# Designing a minibinder for a PIN domain nuclease

Our target was a PIN domain nuclease from Eggerthellaceae.

Target sequence: MGALVDTNVVIDALADRGEWADDAKSLLFLASQGKAHLAVSGSTLTDIYYLVNRYVYHDKARSLQVVSILLDSLSVADVGFGECLRGAHSGIRDFEDAVVAEAARRAGLDYIVTRNERDYRGSEVPVISPGAYLKKLLG

Starting binder: MKKALAILGLFASILAGGEVDFDFDFDELDEEEEKKLAKKFIKVQKKKKVKGLVVRLYEKYFQ

Structure prediction before any mutation:
Amino acid sequence: MGALVDTNVVIDALADRGEWADDAKSLLFLASQGKAHLAVSGSTLTDIYYLVNRYVYHDKARSLQVVSILLDSLSVADVGFGECLRGAHSGIRDFEDAVVAEAARRAGLDYIVTRNERDYRGSEVPVISPGAYLKKLLG
Amino acid sequence: MKKALAILGLFASILAGGEVDFDFDFDELDEEEEKKLAKKFIKVQKKKKVKGLVVRLYEKYFQ
Repeated sequence: MGALVDTNVVIDALADRGEWADDAKSLLFLASQGKAHLAVSGSTLTDIYYLVNRYVYHDKARSLQVVSILLDSLSVADVGFGECLRGAHSGIRDFEDAVVAEAARRAGLDYIVTRNERDYRGSEVPVISPGAYLKKLLG
Repeated sequence: MKKALAILGLFASILAGGEVDFDFDFDELDEEEEKKLAKKFIKVQKKKKVKGLVVRLYEKYFQ
């Protein structure tokens, strides 16, 4: 069983952001233990690099180390021509979200984990909140 | 253990605005060094009043 976590879930965990932060951190921690299969898109990693470099470290080497740590625990759901093309014809409103959903489908993932489930309305891959997915993992 | 310690360090470092080091060679740490470092990272979370499930999972894993 595996899931894609969207960019906001990763940010919530790293930045300790909002009411979802604890669940998001717990998911990343379980992935680091090998107890959860979590994937991100490549664009999530470039967004995280930009944000930590811009607002935290102001240092390329430290910001790349963040990416390296995430890559040690998370897989990457590939985006290619097909995901972009299918995303452009998707019923999902935001093009970036549509491409993320196609990447999750291509990777054979069971869920998209997001705090904004309606952003993925129309996704062929089931959508679930961080807390609900965490409950599934913990039993 | 090394990946879990790295994630814990990352959470602590960003929460502390980059003031906590996470640039360690975690593979070179022995078990006692890992536990000491984990306690430092957990202390950062507690100082910022983060008390949810993730802190309890960290403490259980490293104790």

Nothing here was measured: every structure and binding outcome was predicted by computation.

## The binder's second helix

We began with E to P at position 31, in helix 2: likely a better binder than the starting sequence. Neither residue held a steady target contact, but the binder's L53 gained packing against target L134, and its V54 against target D22. Proline may have acted indirectly, by restricting the backbone. This design became the parent sequence.

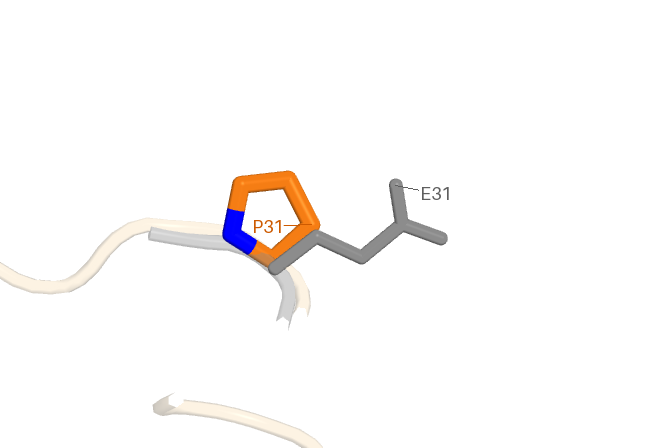
E to P at position 31, with the old side chain gray and the new one orange; target residues, blue in other close-ups, were too distant to draw. In every panel, a dashed line is a polar contact in that particular model; the text goes by what most predictions agree on, which may be fewer bonds.

## The helices facing target D22, F29 and Y57

Carrying I to L at position 7, L to F at 53, V to A at 54 and L to A at 57, the binder was predicted to interact far more weakly than the parent sequence. Its I7, in helix 1, had touched target F29, S32 and I69, while the helix 3 positions had reached D22, K25, S26, F29 and L134. The new complex could not be modelled reliably, and no single swap could be blamed.

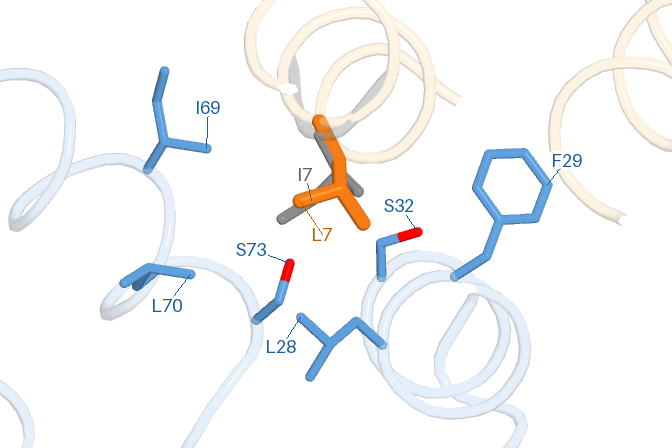
I to L at position 7, near target F29, S32 and I69.

For V to M at position 54 alone, the prediction was a setback. Valine had rested against target D22, K25 and S26, with a backbone hydrogen bond to D22. Methionine kept only K25, so the longer chain seemed to fit poorly in this background.

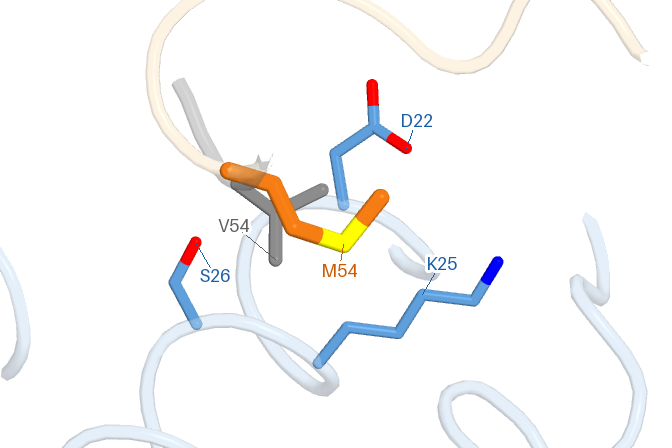
V to M at position 54, with target D22, K25 and S26.

Next came L to K at position 57: likely a far poorer binder than the parent sequence. Leucine had lain against target S26 and F29. The variant had no dependable placement, but a charge beside that aromatic ring was plausibly costly.

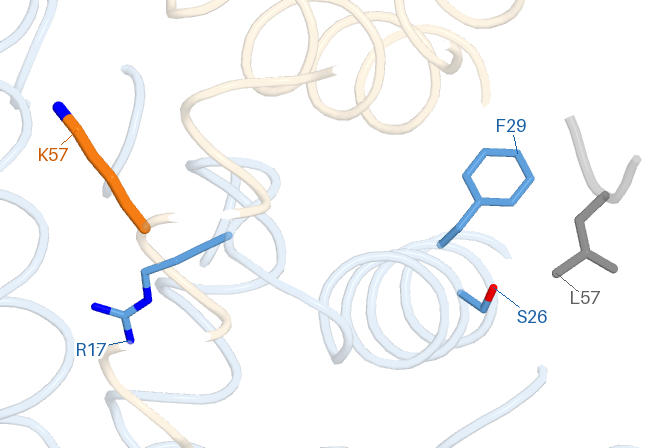
L to K at position 57, laid onto the earlier pose, with target R17, S26 and F29.

With S to P at position 13, the computed interaction was far weaker. This helix 1 serine had hydrogen-bonded to target Y57. Proline lacks a hydroxyl and tends to disrupt helices, and either could have mattered, though the new binding geometry was uncertain.

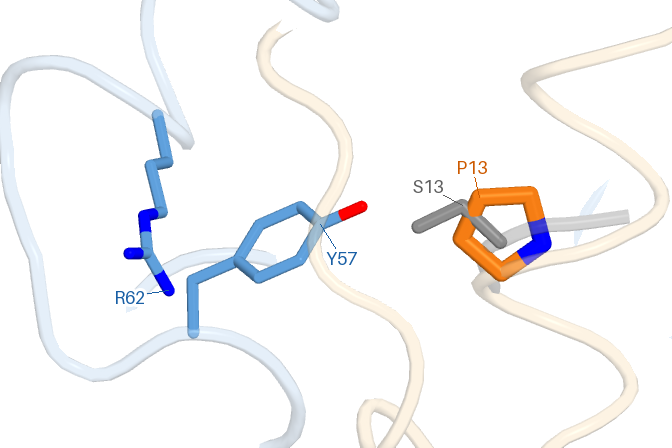
S to P at position 13, beside target Y57 and R62.

Then we had L to V at position 10, Q to F at 45, L to H at 53 and V to M at 54: in sum, a predicted improvement. In helix 1, V10 kept target V66 and I69 but lost L14. In helix 2, Q45 had grazed target K25, whereas F45 had no steady partner. In helix 3, H53 and M54 both leaned on target D22, and M54 on K25, giving up the backbone hydrogen bonds to D22 and the contacts with L134 and S26.

Elsewhere, binder K51 gained a salt bridge to target D22, while I7 lost target F29 and L57 lost target S26. Methionine at 54 had been unfavorable alone, so its companions either compensated for it or changed its fit. All four swaps entered the parent sequence.

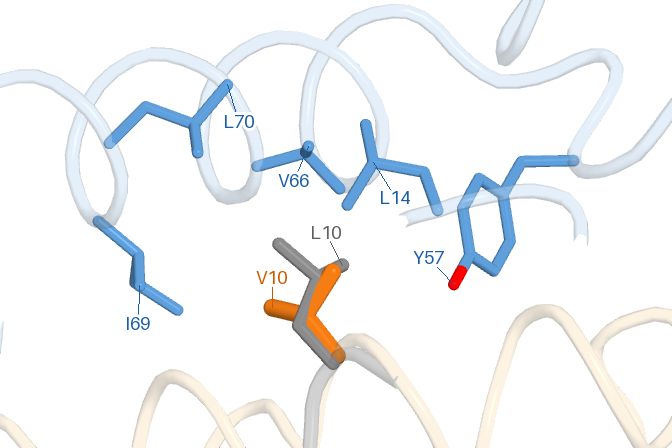
L to V at position 10, near target L14, V66 and I69.

G to A at position 9, V to L at 10, H to L at 53 and M to V at 54 likely made a poorer binder than this new parent. Position 9 stayed out of steady contact. The reversions recovered target L14, L134, S26 and the backbone bonds to D22, but position 10 lost target I69, binder A4 and F62 lost target F29, and binder K51 lost its salt bridge. Those losses may have outweighed the gains.

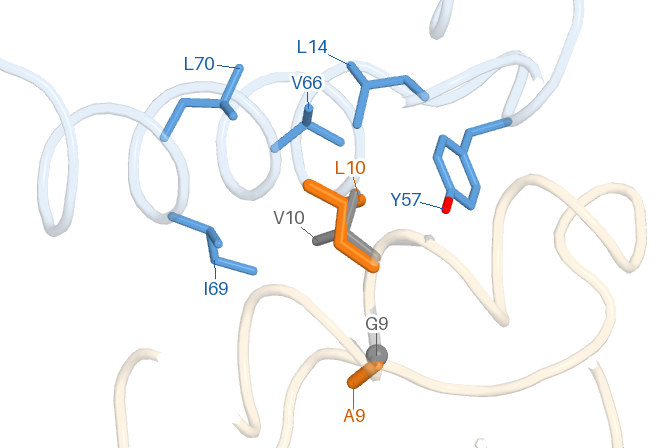
V to L at position 10 and G to A at 9, with target L14, V66 and I69.

Carrying A to I at position 4, F to M at 11, V to K at 20 and F to Y at 22, the binder was expected to hold far more weakly. In helix 1, A4 had met target F29, and F11 had nestled among target A13, L14, K25 and L28. In the following loop, V20 had brushed target R62, and F22 had covered target Y57, Q65, V66 and I69. Disturbed hydrophobic packing was a plausible cause, but no trustworthy complex emerged to show it.

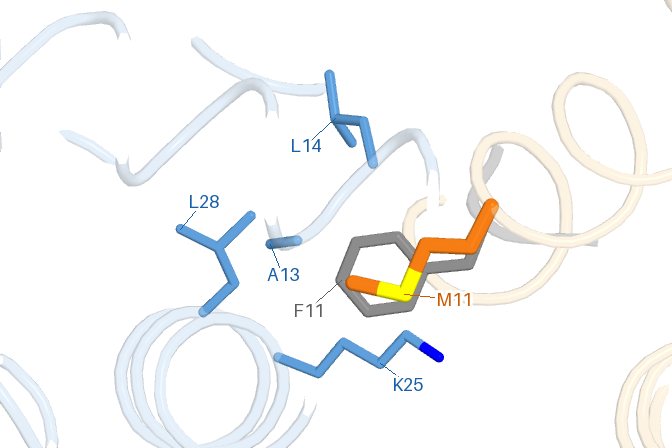
F to M at position 11, among target A13, L14, K25 and L28.

L to K at position 57 returned on the updated parent, and the computed verdict was a setback. Lysine kept leucine's contact with target F29 and hydrogen-bonded to S26, while binder F22 gained a backbone bond to target Q65. Apparently those bonds did not repay the cost of putting charge on a hydrophobic patch.

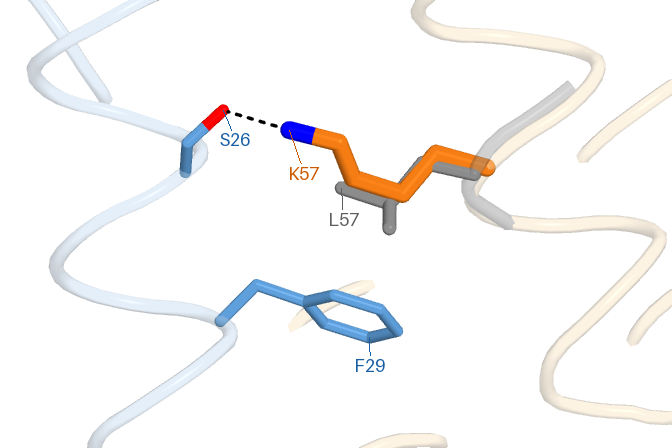
L to K at position 57, with target S26 and F29.

A to S at position 6, Y to D at 58, Y to F at 61 and F to L at 62 likely gave a far poorer binder. Its A6 had touched target I69, and the helix 3 aromatics had gathered around target F29, with Y61 also reaching target Q33. The variant could not be placed with confidence. Thinning that cluster and adding charge may have hurt, but the swaps were not tested separately.

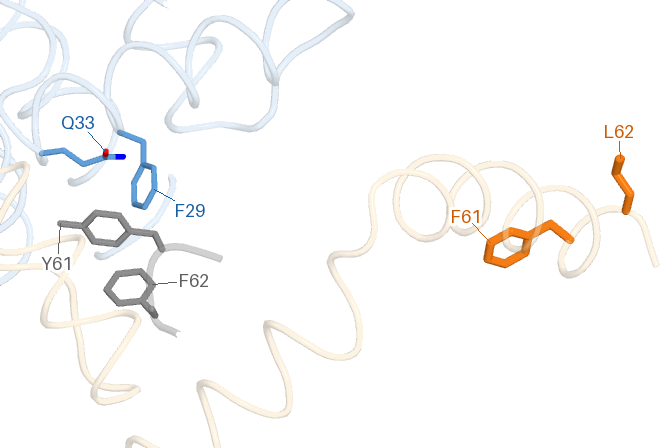
Y to F at position 61 and F to L at 62, laid onto the earlier pose, with target F29 and Q33.

## The binder's loops and neighboring helices

With V to G at position 50, in the loop before helix 3, the predicted interaction was stronger than the parent's. Valine had skimmed target D16 and K25; glycine only skimmed D22. However, binder I7 regained target F29, and binder F45 settled against target K25. Perhaps the more flexible loop let the helices seat better. This design became the parent sequence.

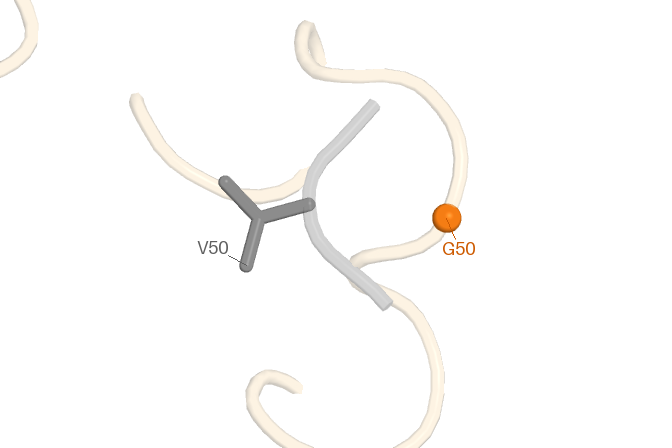
V to G at position 50, with the old binder laid onto the new pose and no target residue near enough to draw.

Together, V to M at position 10, F to Y at 22, K to M at 51 and L to Y at 57 were a predicted setback. Binder M10 added target L14 and L70, Y22 traded packing against target V66 for hydrogen bonds to the backbone of R62 and V66, and the tyrosine at 57 kept target F29 while bonding to Q33. But M51 lost lysine's salt bridges to target D16 and D22. That loss may have dominated, even though binder K49 picked up D16.

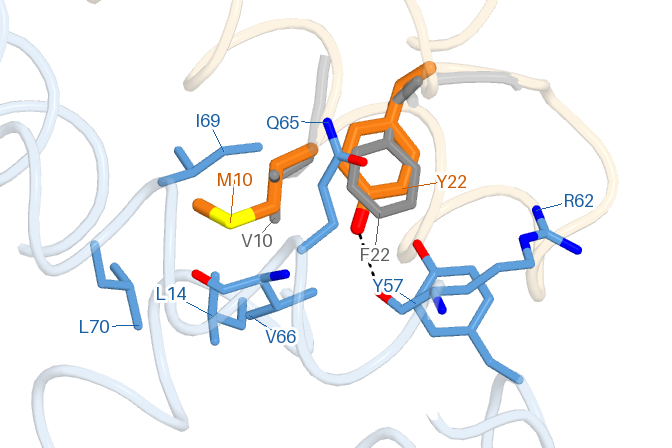
F to Y at position 22 and V to M at 10, with target residues including L14, R62, V66 and L70.

Then came M to Y at position 54: likely a far poorer binder than the parent sequence. Both residues lay against target D22, so the contacts did not explain the drop.

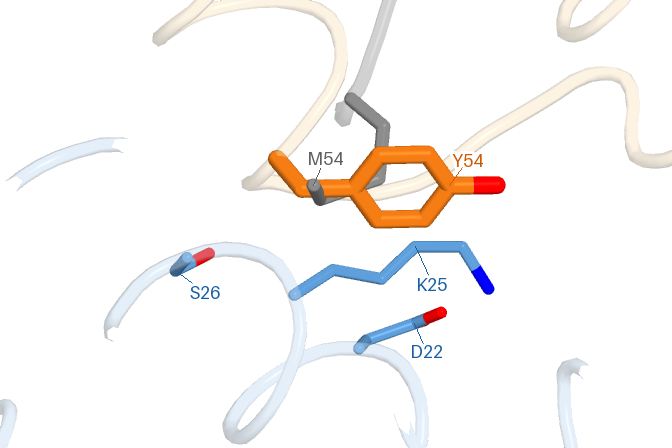
M to Y at position 54, beside target D22, K25 and S26.

Carrying I to T at position 7, the binder formed a weaker modelled interaction. The smaller, polar threonine kept target S32 but lost F29 and I69, suggesting that hydrophobic reach mattered here. The salt bridges to target D16 and D22 also passed from binder K51 to K49.

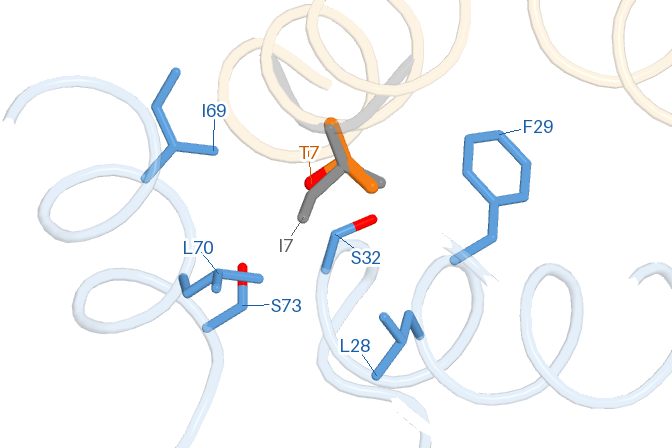
I to T at position 7, near target F29, S32 and I69.

G to P at position 50 amounted to a predicted setback. Glycine's faint touch on target D22 disappeared, binder I7 lost target F29, and K49 again took over the binder's salt bridges from K51. Binder G18 gained a backbone hydrogen bond to target R62, but proline, like valine, may have constrained the loop at 50 too much.

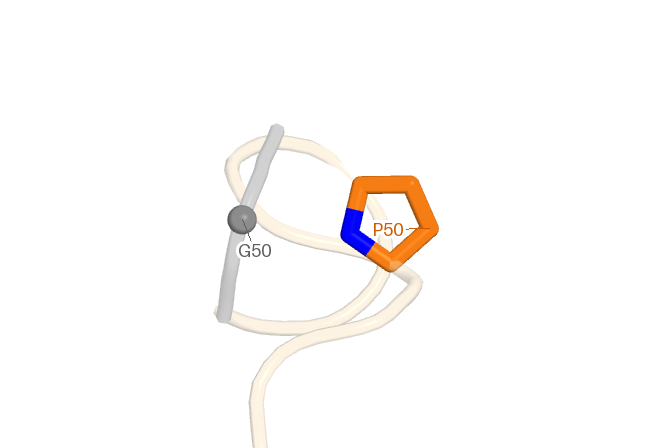
G to P at position 50, with the old binder laid onto the new pose and no target residue within drawing range.

E to K at position 28 left the binder likely on par with the parent sequence. Neither side chain at this loop position steadily engaged the target, which probably made the charge reversal unimportant. The swap was not kept.

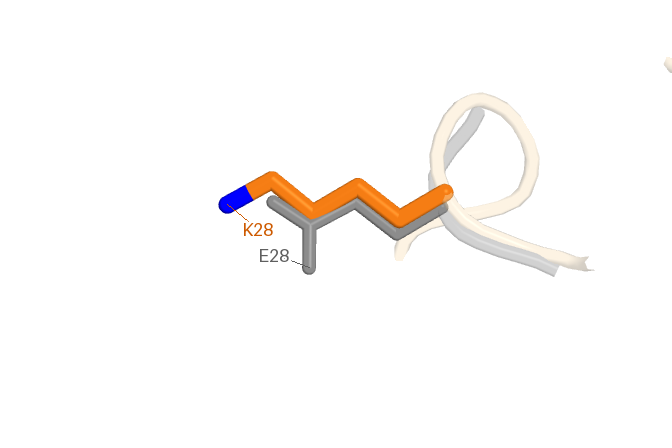
E to K at position 28, with no target residue close enough to show.

## The whole interface

The best design carried V10, P31, F45, G50, H53 and M54. It was predicted to bind far better than the start, with a confidently modelled interface.

Final binder: MKKALAILGVFASILAGGEVDFDFDFDELDPEEEKKLAKKFIKVFKKKKGKGHMVRLYEKYFQ

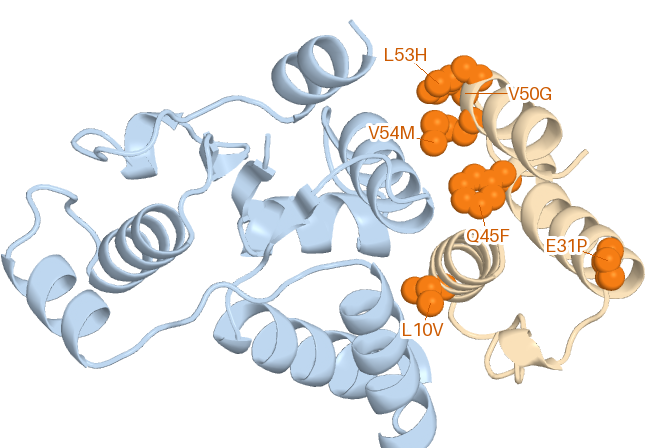
The final complex, with the target pale blue, the binder pale orange and side chains changed from the start as orange spheres.

So what did this target want? The predictions favored a largely hydrophobic face on helix 1, with isoleucine at 7 spanning target F29 and I69, and V10, F11 and I14 covering the surface around target L14 and V66. Binder S13 offered a hydrogen bond to target Y57, and F22 extended the packing from the loop. On helix 3, they favored nonpolar L57 and aromatic Y58, Y61 and F62 around target F29, although those aromatics were only tested as a group.

Near the target's acidic D16 and D22, the favored arrangement had flexible glycine at 50 and positive lysine at 51, with H53 and M54 against D22, the methionine succeeding only alongside other swaps. Away from the interface, proline was favored at 31. The predictions argued against proline at 13 or 50, threonine at 7, tyrosine at 54 and lysine at 57, even where a swap brought new hydrogen bonds.